Student: The target is a STAS/SEC14 domain-containing protein from Gammaproteobacteria: MMQSKHIHGDREVFLHEDIITARFIGLFNEHGARRITNEIRECVAQMQGKPFAILIDDLQLSGGTPEAYVVLEEYNQWLNTQKLVAKAMVLTSKAHKAIIDKLSPSRLEQNIQYFIDEDSALDWLRSELNRD

The starting binder is a nanobody: QVQLVESGGGLVQPGGSLRLSCVASGFTSSIVAMNWFRQAPGKEREFVAGVVVIFDATYYADSVKGRFTVSRDDAKNTVYLQMNSLKPEDTGVYYCKRTDLLSPDDLWGQGTQVTVSS

Folding the sequences together gives this model.
Amino acid sequence: MMQSKHIHGDREVFLHEDIITARFIGLFNEHGARRITNEIRECVAQMQGKPFAILIDDLQLSGGTPEAYVVLEEYNQWLNTQKLVAKAMVLTSKAHKAIIDKLSPSRLEQNIQYFIDEDSALDWLRSELNRD
Amino acid sequence: QVQLVESGGGLVQPGGSLRLSCVASGFTSSIVAMNWFRQAPGKEREFVAGVVVIFDATYYADSVKGRFTVSRDDAKNTVYLQMNSLKPEDTGVYYCKRTDLLSPDDLWGQGTQVTVSS
């Protein structure tokens, strides 16, 4: 089977204040995973070394190829060197969460919580960012 | 149809404990989040703690970590907030909020007063 040369997986990535939001949409191959994680890296660079948080919206995610998860693991190893305060995962699939937990061991070092809605995730992230 | 009722508030001395309950009546679903908020007089409502039922995942505002614990009894459609080592700054009206992705609107309870006074 020949691997696709096309980017699979759509996304929305933006930084607002100190929270990066990244939405994964559809089925991802390694090219789609590289594109979204590079956009996240650009948002992290905009923080200029200051602490930040990430919201990952997987509500529209259909899945990923094994090669996409390799890209994501490399990205998470890099992310562990950054000033990530907290990461909120928004999803509704127990099966998807189990796959991510199995295929992303570098996430064990991160302060991660799971949510079914963006508003609850943002409330928690703001609380984590405003620790005093 | 679906209603949330908080209970368990009251007056306690600093260092004391209270257990709040939030009972949901009517239809329930496994794809829900139950969150506790509080509002002191003259302040904005703030997040306190919550649980995502499908993941059995609890989470807390930093100001209450280690002192407050969320638990639930699914047979009774009830979420609890155990509040230990209470401080005067914990004073306020505590609300529970239910988020259900299968319903267009969030559901809020009427609130229960917690007063921590020396």

How does it sit?

Tutor: All structures and binding effects here are computed, not measured. Numbering is sequential along each chain, not an antibody scheme.

In the binder's CDR2 loop, Phe55 lies against target Leu91, Thr92, Lys94, Lys97 and Tyr114, while Tyr59 covers target Gln113, Phe115 and Trp124. In CDR1, Asn35 hydrogen-bonds to Ser120 on a target helix that framework Phe37 and Phe47 also meet. CDR3 reaches target Thr92, Ile116 and Asp117.

Student: What is expected of V52N?

Tutor: Binding is predicted to be much impaired. Binder Val52 rests on target Phe115, and with asparagine no reliable placement emerges. Losing a nonpolar contact may be costly in these surroundings.

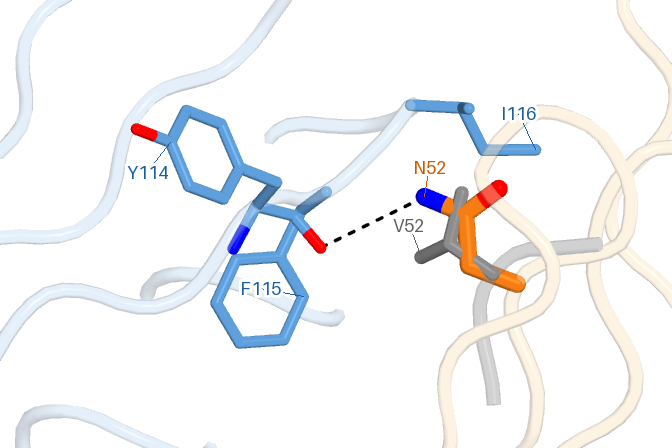
V52N near target Tyr114, Phe115 and Ile116, with the old side chain gray, the new orange and the target blue. In every panel, a dashed line is a polar contact in that particular model; a bond that most other predictions lack is treated as absent in the text.

Student: With F55Y, does the binder hold on any differently?

Tutor: Yes, it is predicted to lose much of its hold. Tyrosine adds a hydroxyl to a ring already touching five target residues. Perhaps it finds no room or partner, but there is no dependable pose to check.

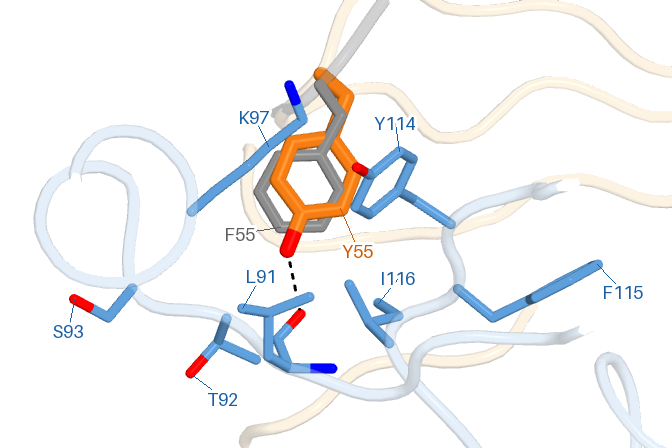
F55Y beside target Leu91, Thr92, Lys97 and Tyr114.

Student: Does A33S/V52N/V53S/P104Q bind less well?

Tutor: No, it is predicted to bind far better, and becomes the working design. Binder Ala33 leaned on target Ile116, whereas Ser33 hydrogen-bonds to target Asp117. Binder Asn52 trades the Phe115 contact for packing on target Ile116 and a hydrogen bond to the backbone of target Tyr114, in a strand. Binder Ser53 and Gln104, like their predecessors, make no lasting contact.

Elsewhere, binder Ile54 gains a backbone hydrogen bond to target Lys94, and binder Asp62 a salt bridge to target Arg131. Target Ile116 gains binder Phe55 and loses binder Ile31. Since V52N alone fares badly, its effect apparently depends on the accompanying replacements, and none earns individual credit.

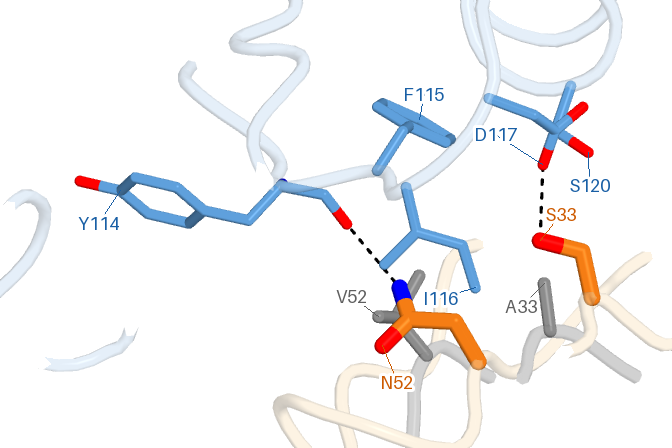
V52N and A33S with target Tyr114, Ile116 and Asp117.

Student: Which way does binding move with N35F/S53D/F55Y/T99R?

Tutor: Sharply downward in the prediction, with no settled pose. The variant removes the amide bonding to target Ser120, replaces the threonine against target Asp117, adds charge at a noncontacting position and repeats F55Y. Their effects cannot be separated.

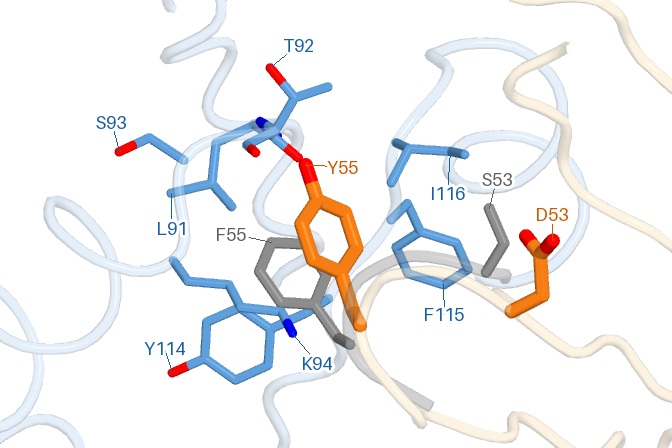
F55Y and S53D laid onto the earlier design's pose, near target Leu91, Lys94 and Tyr114.

Student: Is binding diminished by T58H?

Tutor: No, it is computed to be about the same. Binder Thr58 in CDR2 only grazes target Gln113, while His58 makes a backbone hydrogen bond to it. That brings no evident gain, so Thr58 stays.

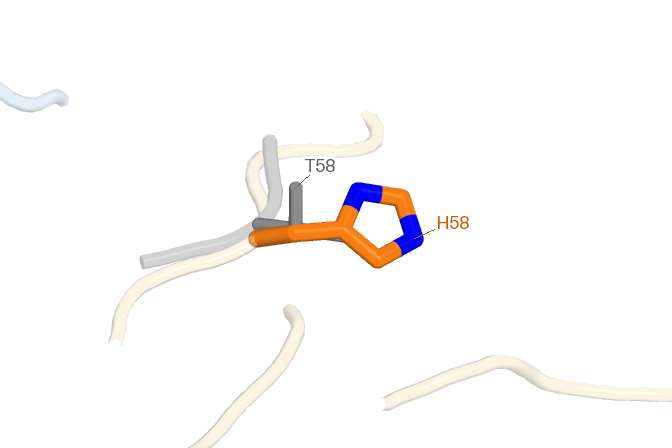
T58H, with no target residue close enough to draw.

Student: How does N35G alter the interaction?

Tutor: The modelled interaction is greatly diminished, and the placement becomes uncertain. Glycine has no side chain to reach target Ser120 and also loosens the backbone; either could matter.

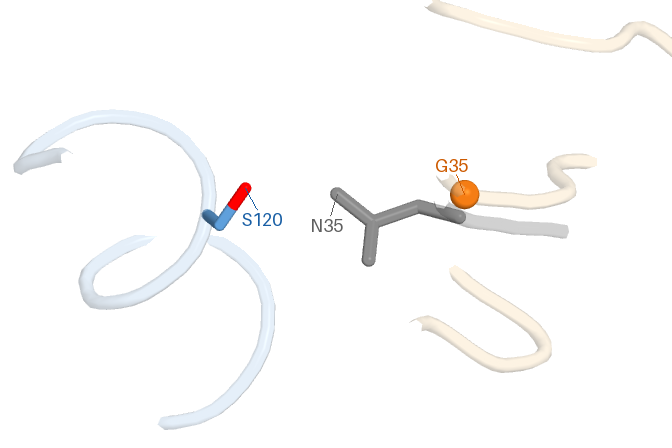
N35G beside target Ser120.

Student: What is the outlook for Y59L?

Tutor: Predicted binding is much weaker than for the working design, without a clear pose. Branched leucine probably cannot reproduce the broad, flat surface that tyrosine offers target Gln113, Phe115 and Trp124.

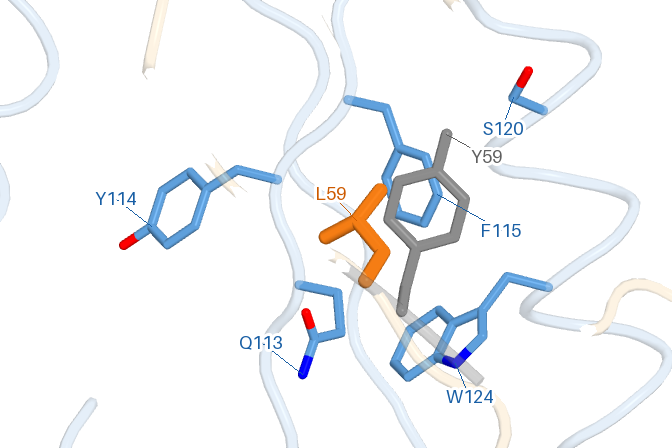
Y59L with target Gln113, Phe115 and Trp124.

Student: Does N35I/F55M/T58Y/K97S change the binder's hold?

Tutor: Yes, the predicted hold drops steeply, and no arrangement is convincing. Gone are the amide for target Ser120, the ring at binder position 55, and the binder's own Lys97, a CDR3 residue that forms a salt bridge with target Asp123. Any of these, or the bulk at binder position 58, might contribute.

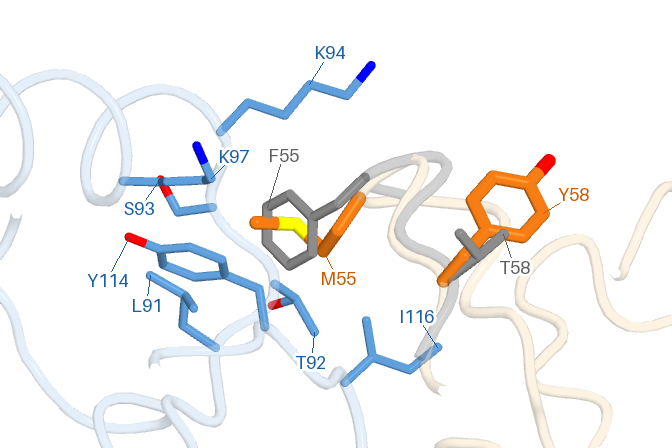
F55M and T58Y superimposed on the earlier design's pose, near target Leu91, Lys97 and Tyr114.

Student: Does S33H bind less well?

Tutor: Yes, far less well in the prediction, with no trustworthy pose. Binder Ser33 reaches target Asp117 with a small hydroxyl, and a histidine ring may be too bulky beside that loop.

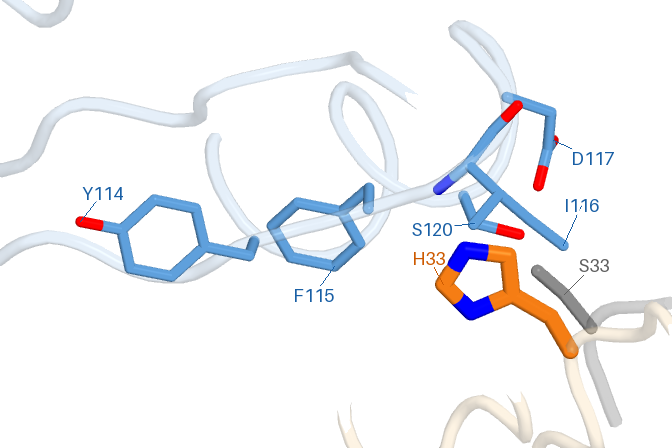
S33H near target Ile116, Asp117 and Ser120.

Student: And which direction for S33T?

Tutor: No real change is predicted. Threonine keeps a hydroxyl and the hydrogen bond to target Asp117, suggesting that a small donor suits this carboxylate. The working design retains Ser33.

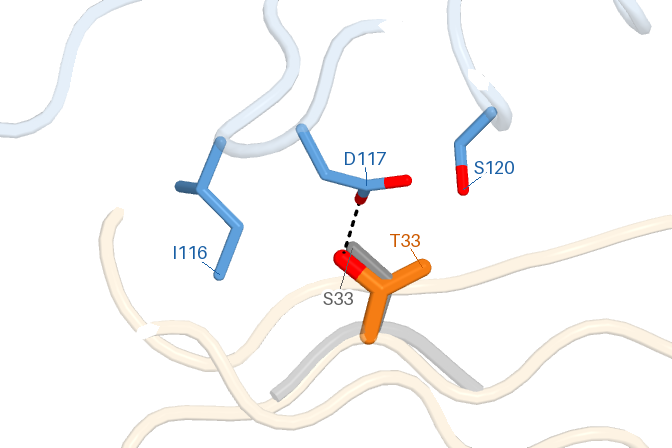
S33T near target Ile116, Asp117 and Ser120.

Student: Is binding diminished in N35S/I54V/F55L/Y59R?

Tutor: Yes, predicted binding falls greatly, leaving the pose unresolved. The side chains facing target Ser120 and Lys94 shrink, and both CDR2 rings disappear, one for a charged chain. Reduced packing is a plausible cause.

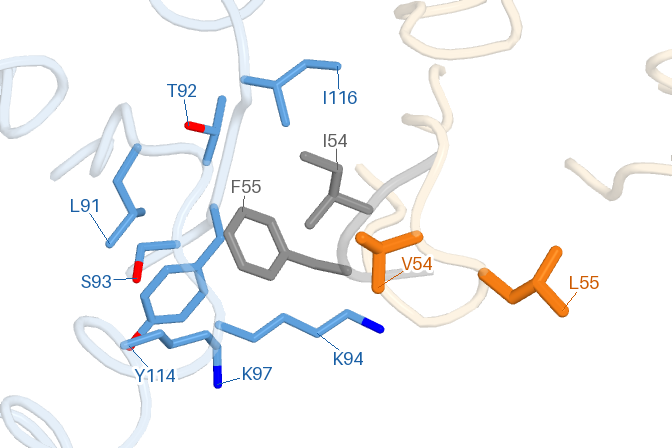
F55L and I54V laid onto the earlier design's pose, near target Thr92, Lys94 and Ile116.

Student: What does Y59F do to the interaction?

Tutor: It is computed to be much diminished. Yet binder Phe59 still meets target Gln113, Phe115 and Trp124, so those contacts do not explain the drop. Binder Ile54 loses its backbone hydrogen bond to target Lys94, which need not be the cause. The tyrosine hydroxyl seems to matter, for unclear reasons.

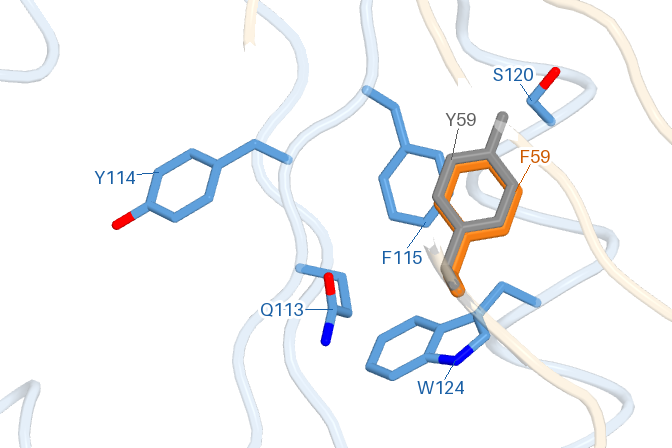
Y59F with target Gln113, Phe115 and Trp124.

Student: What should we expect from S33A/N52V/I54L/A57S?

Tutor: Binding is expected to be much impaired, with no reliable placement. Reverting binder positions 33 and 52 removes the groups bonding to target Asp117 and Tyr114. That may explain it, although the variant also reshapes binder Ile54 and changes binder Ala57, which just brushes target Tyr114.

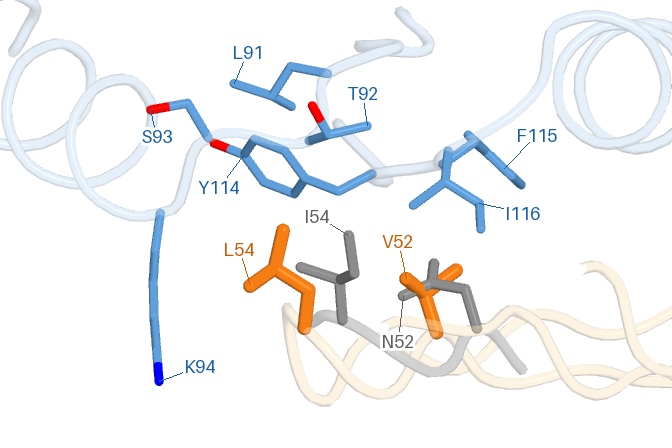
I54L and N52V near target Lys94, Tyr114 and Ile116.

Student: Does N35F/N52D/F55I/D106W hold on differently?

Tutor: Yes, it is expected to hold far more weakly, and its pose is uncertain. Replacing binder Asp106 removes a like charge near target Asp119, but any relief seems outweighed. Binder Asn35 and Phe55 are lost, and aspartate lacks the donor group that Asn52 can offer the target backbone.

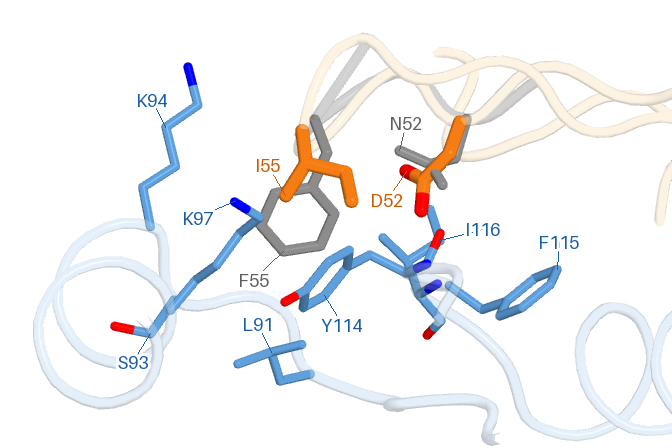
F55I and N52D superimposed on the earlier design's pose, near target Lys94, Tyr114 and Ile116.

Student: Does V32Y bind less well?

Tutor: No, it is predicted to bind better, and joins the working design. This CDR1 position only skims target Ile116 as either valine or tyrosine, so direct contacts do not explain the gain. An effect on loop shape is one possibility.

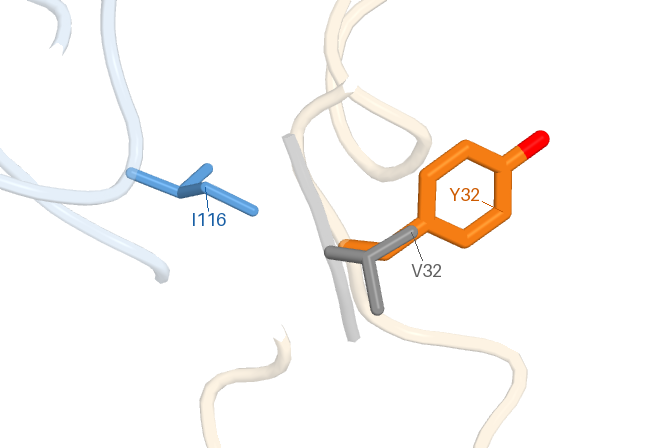
V32Y beside target Ile116.

Student: Where does S33F/N52I/Y59I/T99H take binding?

Tutor: Far downward, by prediction, with no clear placement. Nonpolar groups replace the partners of target Asp117 and the Tyr114 backbone, probably forfeiting both hydrogen bonds. The ring over target Phe115 and the threonine against Asp117 also go, so no single cause stands out.

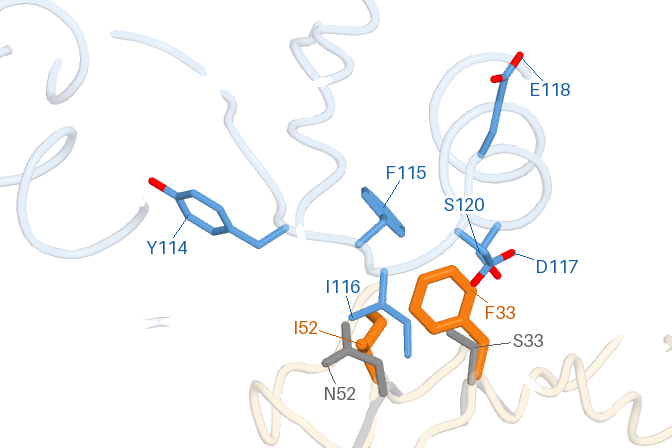
S33F and N52I laid onto the earlier design's pose, near target Tyr114, Ile116 and Asp117.

Student: Is binding reduced in N35E/N52G/F55E/Y59M?

Tutor: Yes, modelled binding is greatly reduced, and no pose is dependable. Two hydrogen-bonding amides and two rings vanish together. Glutamate might seem suited to target Lys94 and Lys97, but binder Phe55 also covers target Leu91 and Ile116, where a charge would probably be costly.

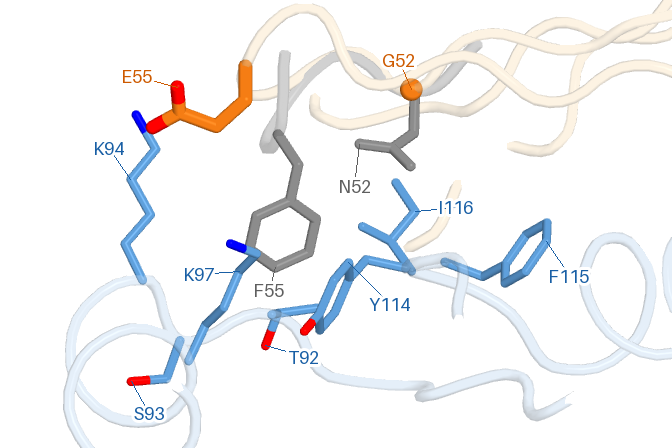
F55E and N52G superimposed on the earlier design's pose, near target Lys94, Lys97 and Tyr114.

Student: How does S33F/I54E/F55L/L101I affect the interaction?

Tutor: It is predicted to be much diminished, with the placement unresolved. The hydroxyl for target Asp117 disappears, and three binder residues around target Ile116 change, one becoming charged. Both bonding and packing may suffer.

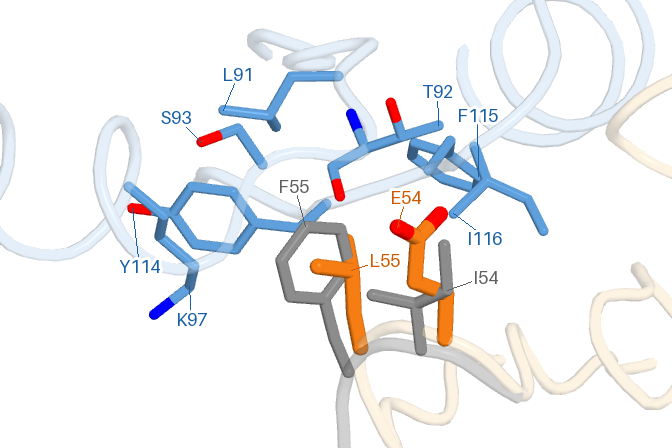
F55L and I54E laid onto the earlier design's pose, near target Thr92, Tyr114 and Ile116.

Student: Which design comes out best overall?

Tutor: The one carrying V32Y/A33S/V52N/V53S/P104Q. It is predicted to bind far better than the start, with a confidently modelled interface. Its sequence is: QVQLVESGGGLVQPGGSLRLSCVASGFTSSIYSMNWFRQAPGKEREFVAGVNSIFDATYYADSVKGRFTVSRDDAKNTVYLQMNSLKPEDTGVYYCKRTDLLSQDDLWGQGTQVTVSS

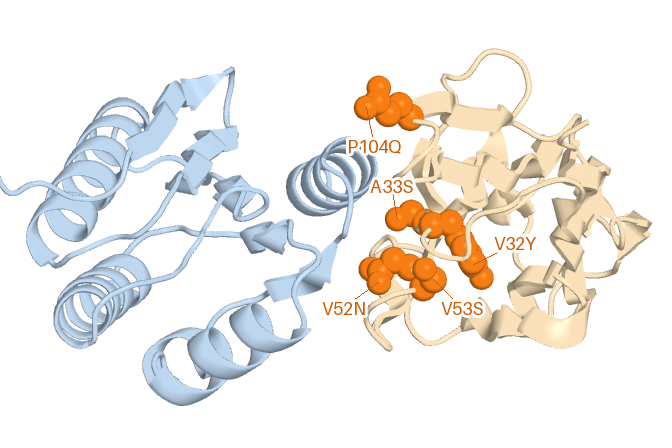
The whole final complex, with the target pale blue, the binder pale orange and side chains that differ from the start as orange spheres.

Student: So what does this target want from a binder?

Tutor: The predictions favor compact polar groups beside a nonpolar patch. On the polar side, they favor serine or threonine at binder position 33 for target Asp117, Asn35 for target Ser120, and Asn52 for the target Tyr114 backbone. Asn52 is favored together with its accompanying replacements, but not alone.

For packing, they favor binder Phe55 against target Leu91 and Tyr114, and Tyr59 over target Gln113 and Phe115. Binder Tyr32 helps with little direct contact. Other contacts persist without being tested singly: binder Ile54 and Leu101 on target Ile116, Thr99 on target Asp117, Phe37 and Phe47 on target Asp123, and Asp62 on target Arg131.

In the binder, the predictions argue against bulk at position 33, removing the amide at 35, and altering the rings at 55 and 59, where even one hydroxyl added or removed carries a large predicted cost.